A lone tryptophan stands out among the aliphatic, polar and charged side chains of a helical site on a DUF721 domain-containing protein from a Gemmatimonadota bacterium. This site was the target for a nanobody.

Target sequence: MEEYGVLERVEQLGVLQEWPDIVGDSLSQVTKVRGIDNKTLLIEVRSSAWMMELNMLKNDVLDRVNERFEDIIFERIVFVLAETT

Starting nanobody: QVQLQESGGGLVQAGGSLTLSCAVSGLTSSTYPGGWFRQAPGKEREFVAAISGSGDGAYYTDSVKGRFTISRDNAKNTVFLQMNSLKPEDTAVYYCAAATGLIALSSFTESVVDYWGQGTQVTVSS

Computed backbone of the complex, before any changes:
Amino acid sequence: MEEYGVLERVEQLGVLQEWPDIVGDSLSQVTKVRGIDNKTLLIEVRSSAWMMELNMLKNDVLDRVNERFEDIIFERIVFVLAETT
Amino acid sequence: QVQLQESGGGLVQAGGSLTLSCAVSGLTSSTYPGGWFRQAPGKEREFVAAISGSGDGAYYTDSVKGRFTISRDNAKNTVFLQMNSLKPEDTAVYYCAAATGLIALSSFTESVVDYWGQGTQVTVSS
Repeated sequence: MEEYGVLERVEQLGVLQEWPDIVGDSLSQVTKVRGIDNKTLLIEVRSSAWMMELNMLKNDVLDRVNERFEDIIFERIVFVLAETT
Repeated sequence: QVQLQESGGGLVQAGGSLTLSCAVSGLTSSTYPGGWFRQAPGKEREFVAAISGSGDGAYYTDSVKGRFTISRDNAKNTVFLQMNSLKPEDTAVYYCAAATGLIALSSFTESVVDYWGQGTQVTVSS
């Protein structure tokens, strides 16, 4: 069986590199991928106003990531507010 | 190729109701945010309502809140606009719109729309 750490790191790089294409220019300017932990995608958000908007789009984001990366099926997205900005 | 086809427009008396439908074809496997705009004679096209690709979120312009409801049926790739308590001021050509990127629904403007329908006339008589 392949090492999970190697496969996970390759697929993590794919999500990071393709984030603007996955979510589009508007959302990519106010979000960035903070990390991936198991099947959870952790997303940093610029402001609390955007937190409300993004929570309305949570399932839409999840669907697009899962369509793009057939080998990774994310179950959850967590939005966190960026510190000091 | 992507096509948006509106239907359900027509003439209705003030206080009446209409349901607009927008059938969407040619889209890829991704769900897309959709919305409705309208244009009255001599005016610029204005935003009416937007709905998220999943259907979980909706946003409305102030003048239609409480009277209009946007919804979608993703099994049929169709977006709906239920219009109740219609006023003569609602008279306009109504356009279905879709965007390919994820957009905050409160920022669903003409500049982010990638596909437009041809429009359907709604006329509200007094």

None of the binders described here was made or assayed, and both their structures and their effects on binding are predictions.

Residues are numbered sequentially along each chain, without an antibody numbering scheme. Initially, the binder's CDR3 lay against the target's Trp50, Glu53 and a patch around Val23 and Val61. CDR2 hydrogen-bonded to the target's Asn59 and Asp60, and CDR1 to its Arg64 and Glu67.

## Step 1: S52T and S107L

Together, S52T and S107L were predicted to make the nanobody bind better. In CDR2, Ser52 had only grazed the target, whereas threonine packed against its Leu57. In CDR3, Ser107 had lacked a lasting contact, whereas leucine rested on the target's Trp50. The binder's Ile103 also gained contact with the target's Ser26. Added nonpolar contact plausibly helped, though neither change could be credited alone. Both entered the working design.

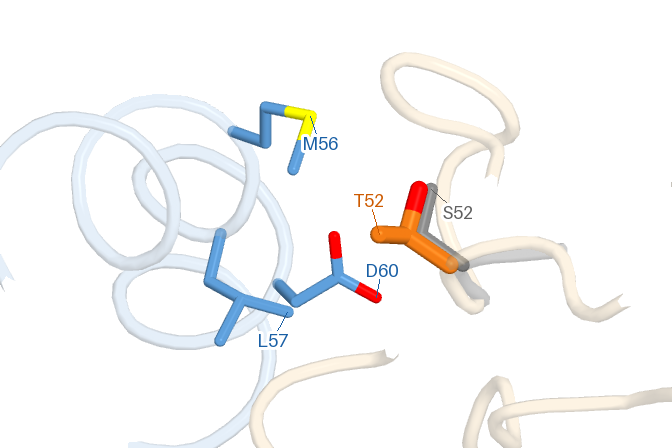
S52T beside the target's Met56, Leu57 and Asp60, with the old side chain gray, the new one orange and target residues blue. Dashes in these pictures mark polar contacts in a single prediction; the text counts only contacts that most of the models share.

## Step 2: Y32E and L102Y

With Y32E and L102Y, predicted affinity was severely compromised. Tyr32 in CDR1 had merely brushed the target's Arg64. Leu102 in CDR3, however, had nestled among the target's Val23, Leu27, Asp60, Val61 and Arg64, with a backbone hydrogen bond to Val23. The variant could not be placed reliably, perhaps because tyrosine fitted that hollow poorly, and it was discarded.

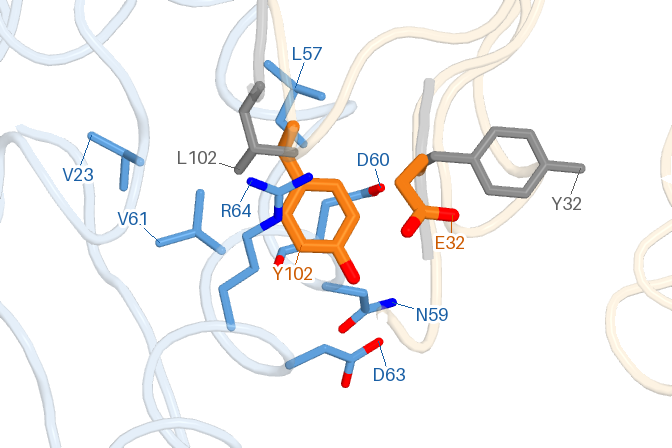
L102Y and Y32E, overlaid on the earlier pose, near the target's Val23, Asp60, Val61 and Arg64.

## Step 3: S29M and T100V

The predicted effect of S29M and T100V was weaker binding. Ser29 in CDR1 had hydrogen-bonded to the target's Glu67, and Thr100 in CDR3 had bonded through its backbone to Arg64. Both changes removed a hydroxyl, but with no dependable model of the complex, the cause remained unclear. Neither was kept.

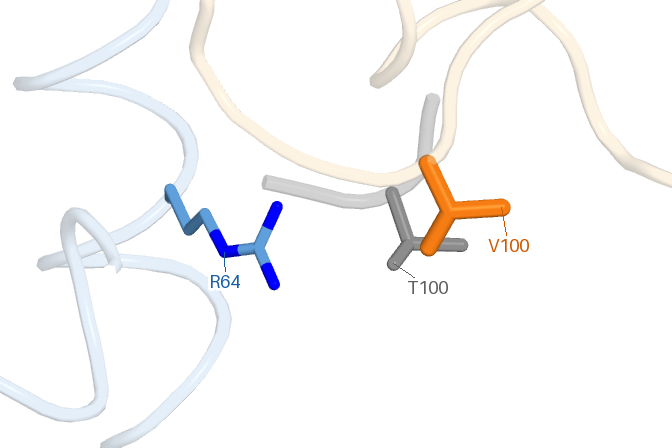
T100V beside the target's Arg64.

## Step 4: G53Y and L102D

The variant carrying G53Y and L102D was predicted to be a far weaker binder than the working design, and was dropped. The backbone of Gly53 in CDR2 had hydrogen-bonded to the target's Asp60, an approach that a ring might obstruct. Aspartate at 102 would have put charge into a largely nonpolar hollow. No convincing pose emerged.

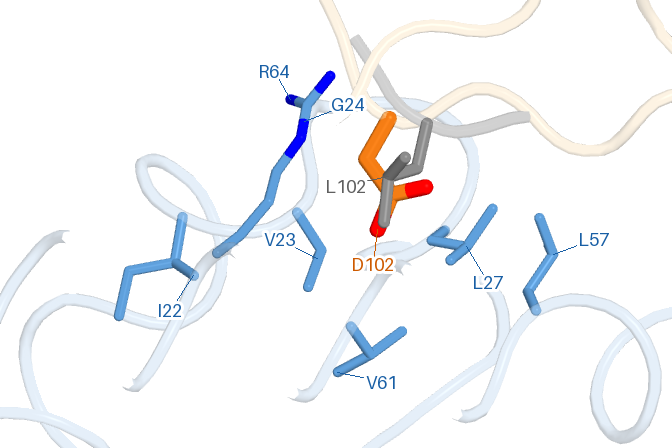
L102D, overlaid on the earlier pose, among the target's Val23, Leu27, Val61 and Arg64.

## Step 5: L102F and S106G

For L102F with S106G, predicted binding deteriorated sharply. Phenylalanine kept position 102 hydrophobic but enlarged it, while glycine removed the CDR3 hydroxyl that had bonded to the target's Glu53. Either could explain the uncertain placement, and both were rejected.

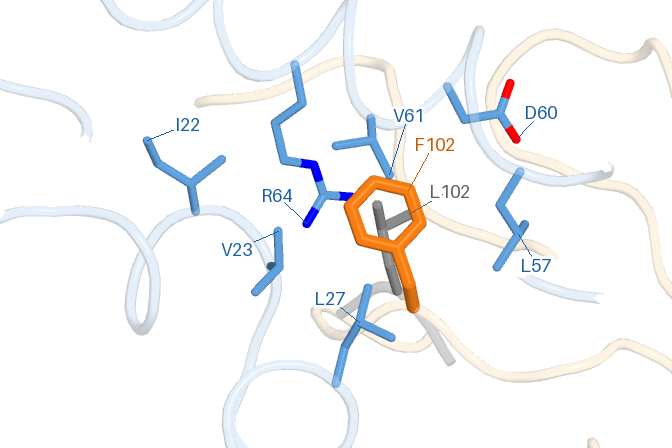
L102F among the target's Val23, Leu27, Val61 and Arg64.

## Step 6: Y32R and G53L

Y32R and G53L made the nanobody bind much worse in the model, and were set aside. Arginine replaced a marginal contact with the target's Arg64, bringing like charges near each other, while leucine may have crowded the backbone bond to Asp60. The binding geometry was unresolved.

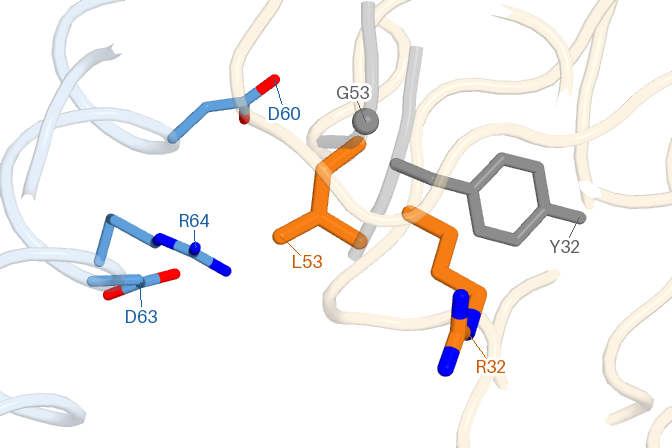
G53L and Y32R near the target's Asp60, Asp63 and Arg64.

## Step 7: P33D and G57M

Computed affinity with P33D and G57M was badly compromised, and the pair was abandoned. Pro33 in CDR1 had scarcely reached the target's Arg64, and Gly57 in CDR2 its Met56. Such faint contacts did not explain the loss of a reliable pose, although altered loop shape might.

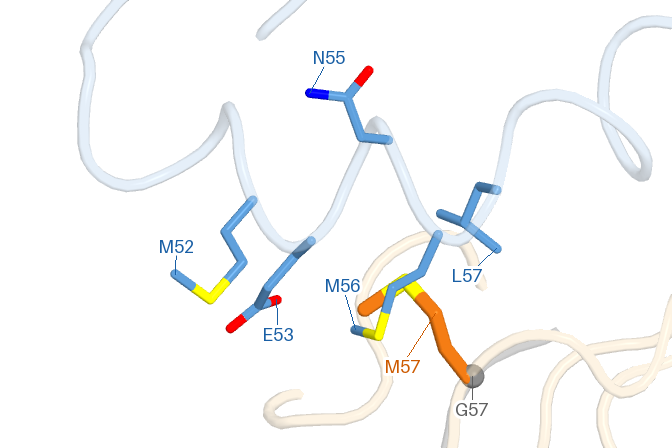
G57M, overlaid on the earlier pose, near the target's Met56 and Leu57.

## Step 8: G53R and D56N

G53R and D56N were expected to weaken binding greatly. Arginine might have paired with the target's Asp60, but possibly lacked room where glycine had sat. Asparagine could in principle have preserved the bond from Asp56 in CDR2 to the target's Asn59. No credible complex supported either pairing, and the working design stood.

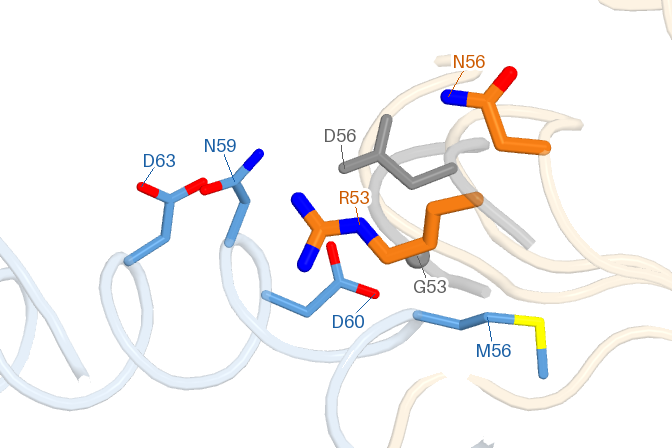
G53R and D56N near the target's Asn59, Asp60 and Asp63.

## Step 9: G53R and L102I

The G53R and L102I variant was modelled as a much weaker binder. Isoleucine retained leucine's size but branched nearer the backbone, while arginine again replaced the glycine facing the target's Asp60. This variant also lacked a trustworthy pose and was not retained.

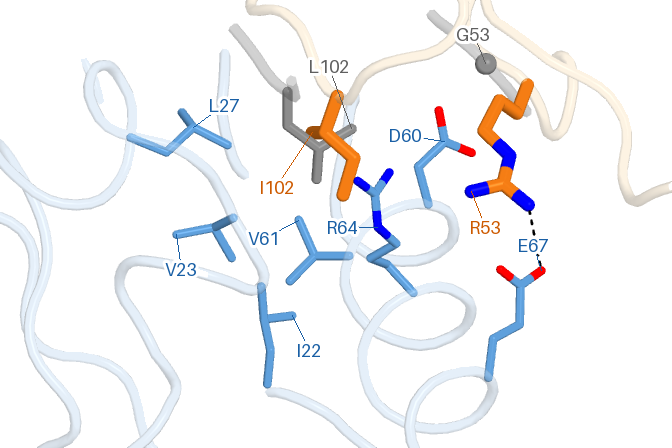
L102I and G53R near the target's Val23, Asp60, Val61 and Arg64.

## Step 10: T52R

With T52R alone, predicted binding deteriorated. Threonine had packed against the target's Leu57, whereas the arginine variant found no assured placement. A long, charged side chain apparently suited this spot less well than a compact one, so threonine stayed.

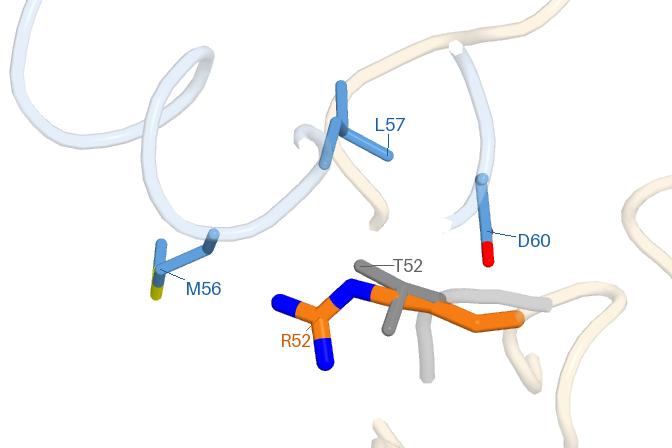
T52R beside the target's Met56, Leu57 and Asp60.

## Step 11: D56E and L102I

D56E and L102I made the nanobody a poorer predicted binder, and neither was adopted. One lengthened the side chain bonded to the target's Asn59, and the other reshaped the one against Val23 and Val61. That such conservative changes left the pose in doubt suggested a precise fit at one or both positions.

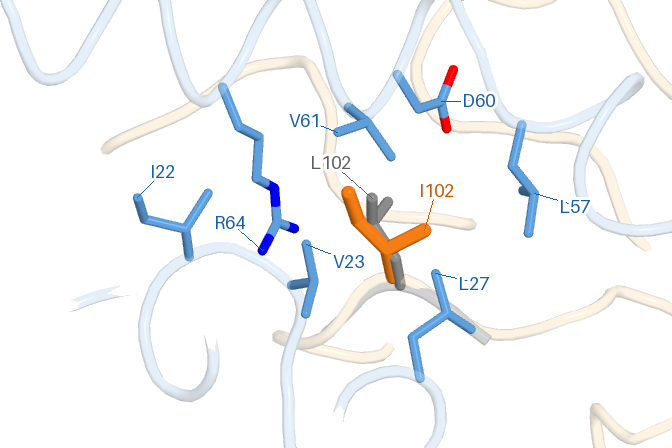
L102I among the target's Val23, Leu27, Val61 and Arg64.

## Step 12: S54E and L102Q

Predicted affinity with S54E and L102Q fell steeply. Ser54 in CDR2 had bonded to the target's Asp60 through backbone and side chain, and glutamate would probably repel that acid. Glutamine made position 102 polar. The complex could not be modelled with confidence, and both were discarded.

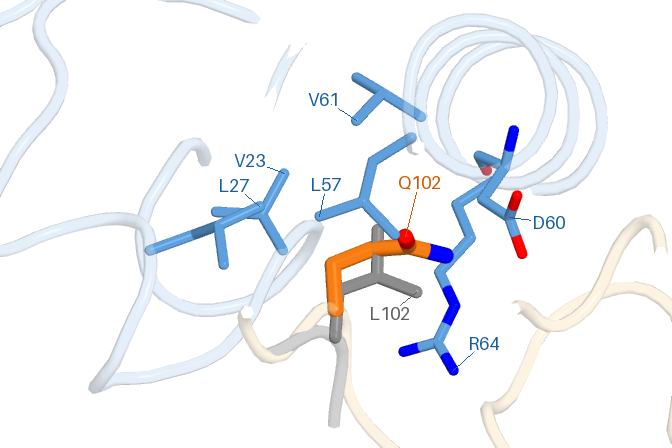
L102Q, overlaid on the earlier pose, among the target's Val23, Leu27 and Val61.

## Step 13: P33Q and L102D

The computed effect of P33Q and L102D was far weaker binding, and they were rejected. No clear pose remained. Proline had contributed little contact, so exchanging Leu102's packing for a buried charge seemed the likelier cause, though this was not isolated.

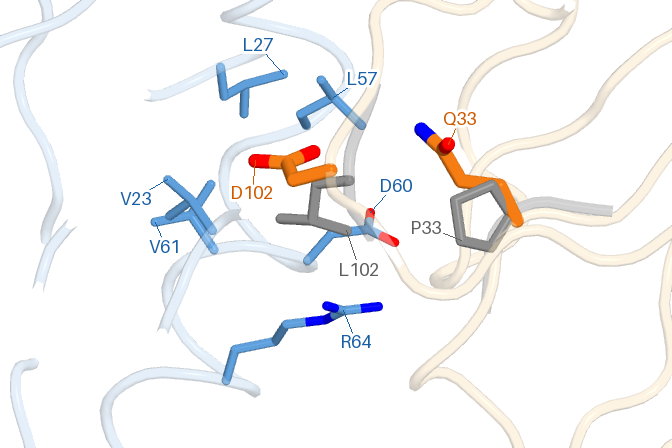
L102D and P33Q, overlaid on the earlier pose, near the target's Val23, Leu57 and Arg64.

## Step 14: P33L and G101E

The P33L and G101E variant was predicted to be the stronger binder. Position 33 stayed peripheral, now skimming the target's Leu57 and Asp60 instead of Arg64. In CDR3, Gly101 had hardly met the target, whereas glutamate lay against its Gly24 and hydrogen-bonded to the backbone of Asp25 and Ser26, presumably accepting from their amides.

These gains may have outweighed the loss of the binder's Ser29 bond to Glu67, its Leu102 backbone bond to Val23 and its Ile103 contact with Ser26. Both changes joined the working design, their separate contributions unknown.

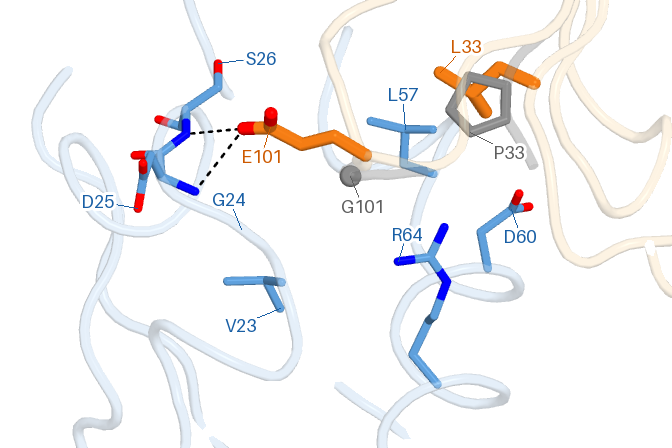
G101E and P33L near the target's Gly24, Asp25, Ser26 and Leu57.

## Step 15: A104F

With A104F, predicted binding improved greatly. Ala104 in CDR3 had packed against the target's Trp50 and Glu53. Phenylalanine kept these contacts and extended to Leu27, Val30, Leu54 and Leu57, while the binder's Ser106 gained a backbone bond to Glu53. The ring apparently filled a hydrophobic pocket that alanine had left largely empty. This change was carried forward.

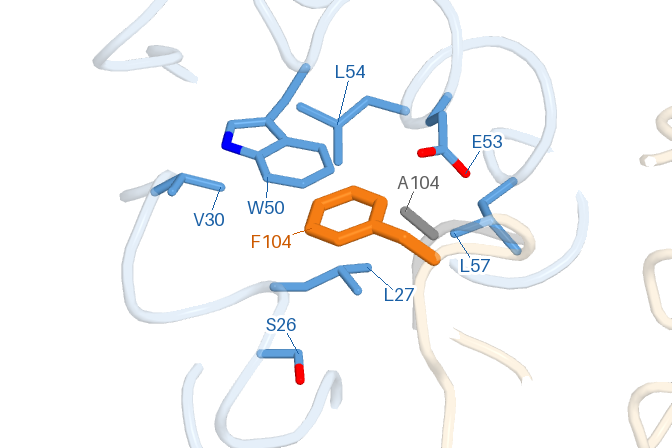
A104F among the target's Leu27, Val30, Trp50, Glu53, Leu54 and Leu57.

## Step 16: G34A

G34A left predicted binding essentially unchanged. Neither glycine nor alanine at this CDR1 position made sustained contact with the target, so the added methyl probably had nothing to engage. Glycine was retained.

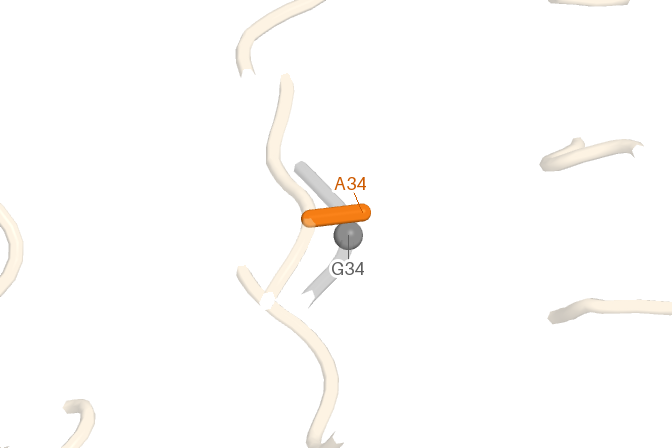
G34A, with no target residue near enough to be drawn.

## What the predictions favor

The best design combined P33L, S52T, G101E, A104F and S107L. It was predicted to bind far better than the starting nanobody, with moderate confidence in its interface.

Final nanobody: QVQLQESGGGLVQAGGSLTLSCAVSGLTSSTYLGGWFRQAPGKEREFVAAITGSGDGAYYTDSVKGRFTISRDNAKNTVFLQMNSLKPEDTAVYYCAAATELIFLSLFTESVVDYWGQGTQVTVSS

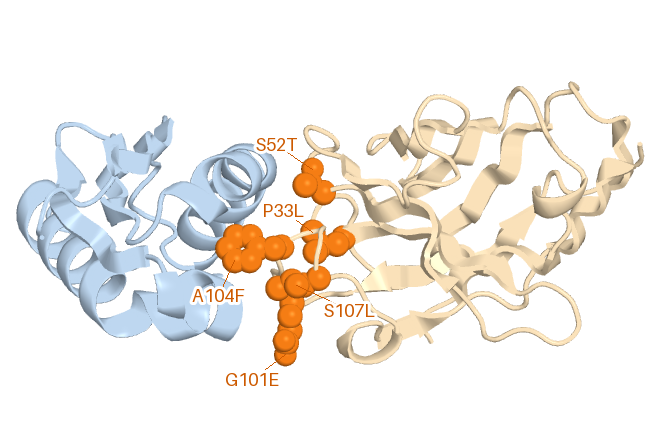
The final complex, with the target pale blue, the binder pale orange and side chains that differ from the start as orange spheres.

The predictions favored two hydrophobic anchors in CDR3: phenylalanine at 104, in the pocket beside the target's Trp50, and leucine at 102, against its Val23, Leu27, Val61 and Arg64. In CDR2, a compact threonine at 52 suited the target's Met56 and Leu57. Leu33, Glu101 and Leu107 came with predicted gains but were not among the principal final contacts.

Hydrogen bonds surrounded this core. The binder's Gly53 and Ser54 held the target's Asp60, Asp56 held Asn59, and Ser106 and the Leu105 backbone held Glu53. The backbones of Thr31 and Thr100 engaged the target's Arg64.

The models argued against arginine at 52, bulky residues at 53, and aromatic, polar, charged or differently branched replacements at 102. They also discouraged an acid at 54 and loss of the hydroxyl at 106. Only the first warning rested on an isolated change, and the others were inferred from pairs.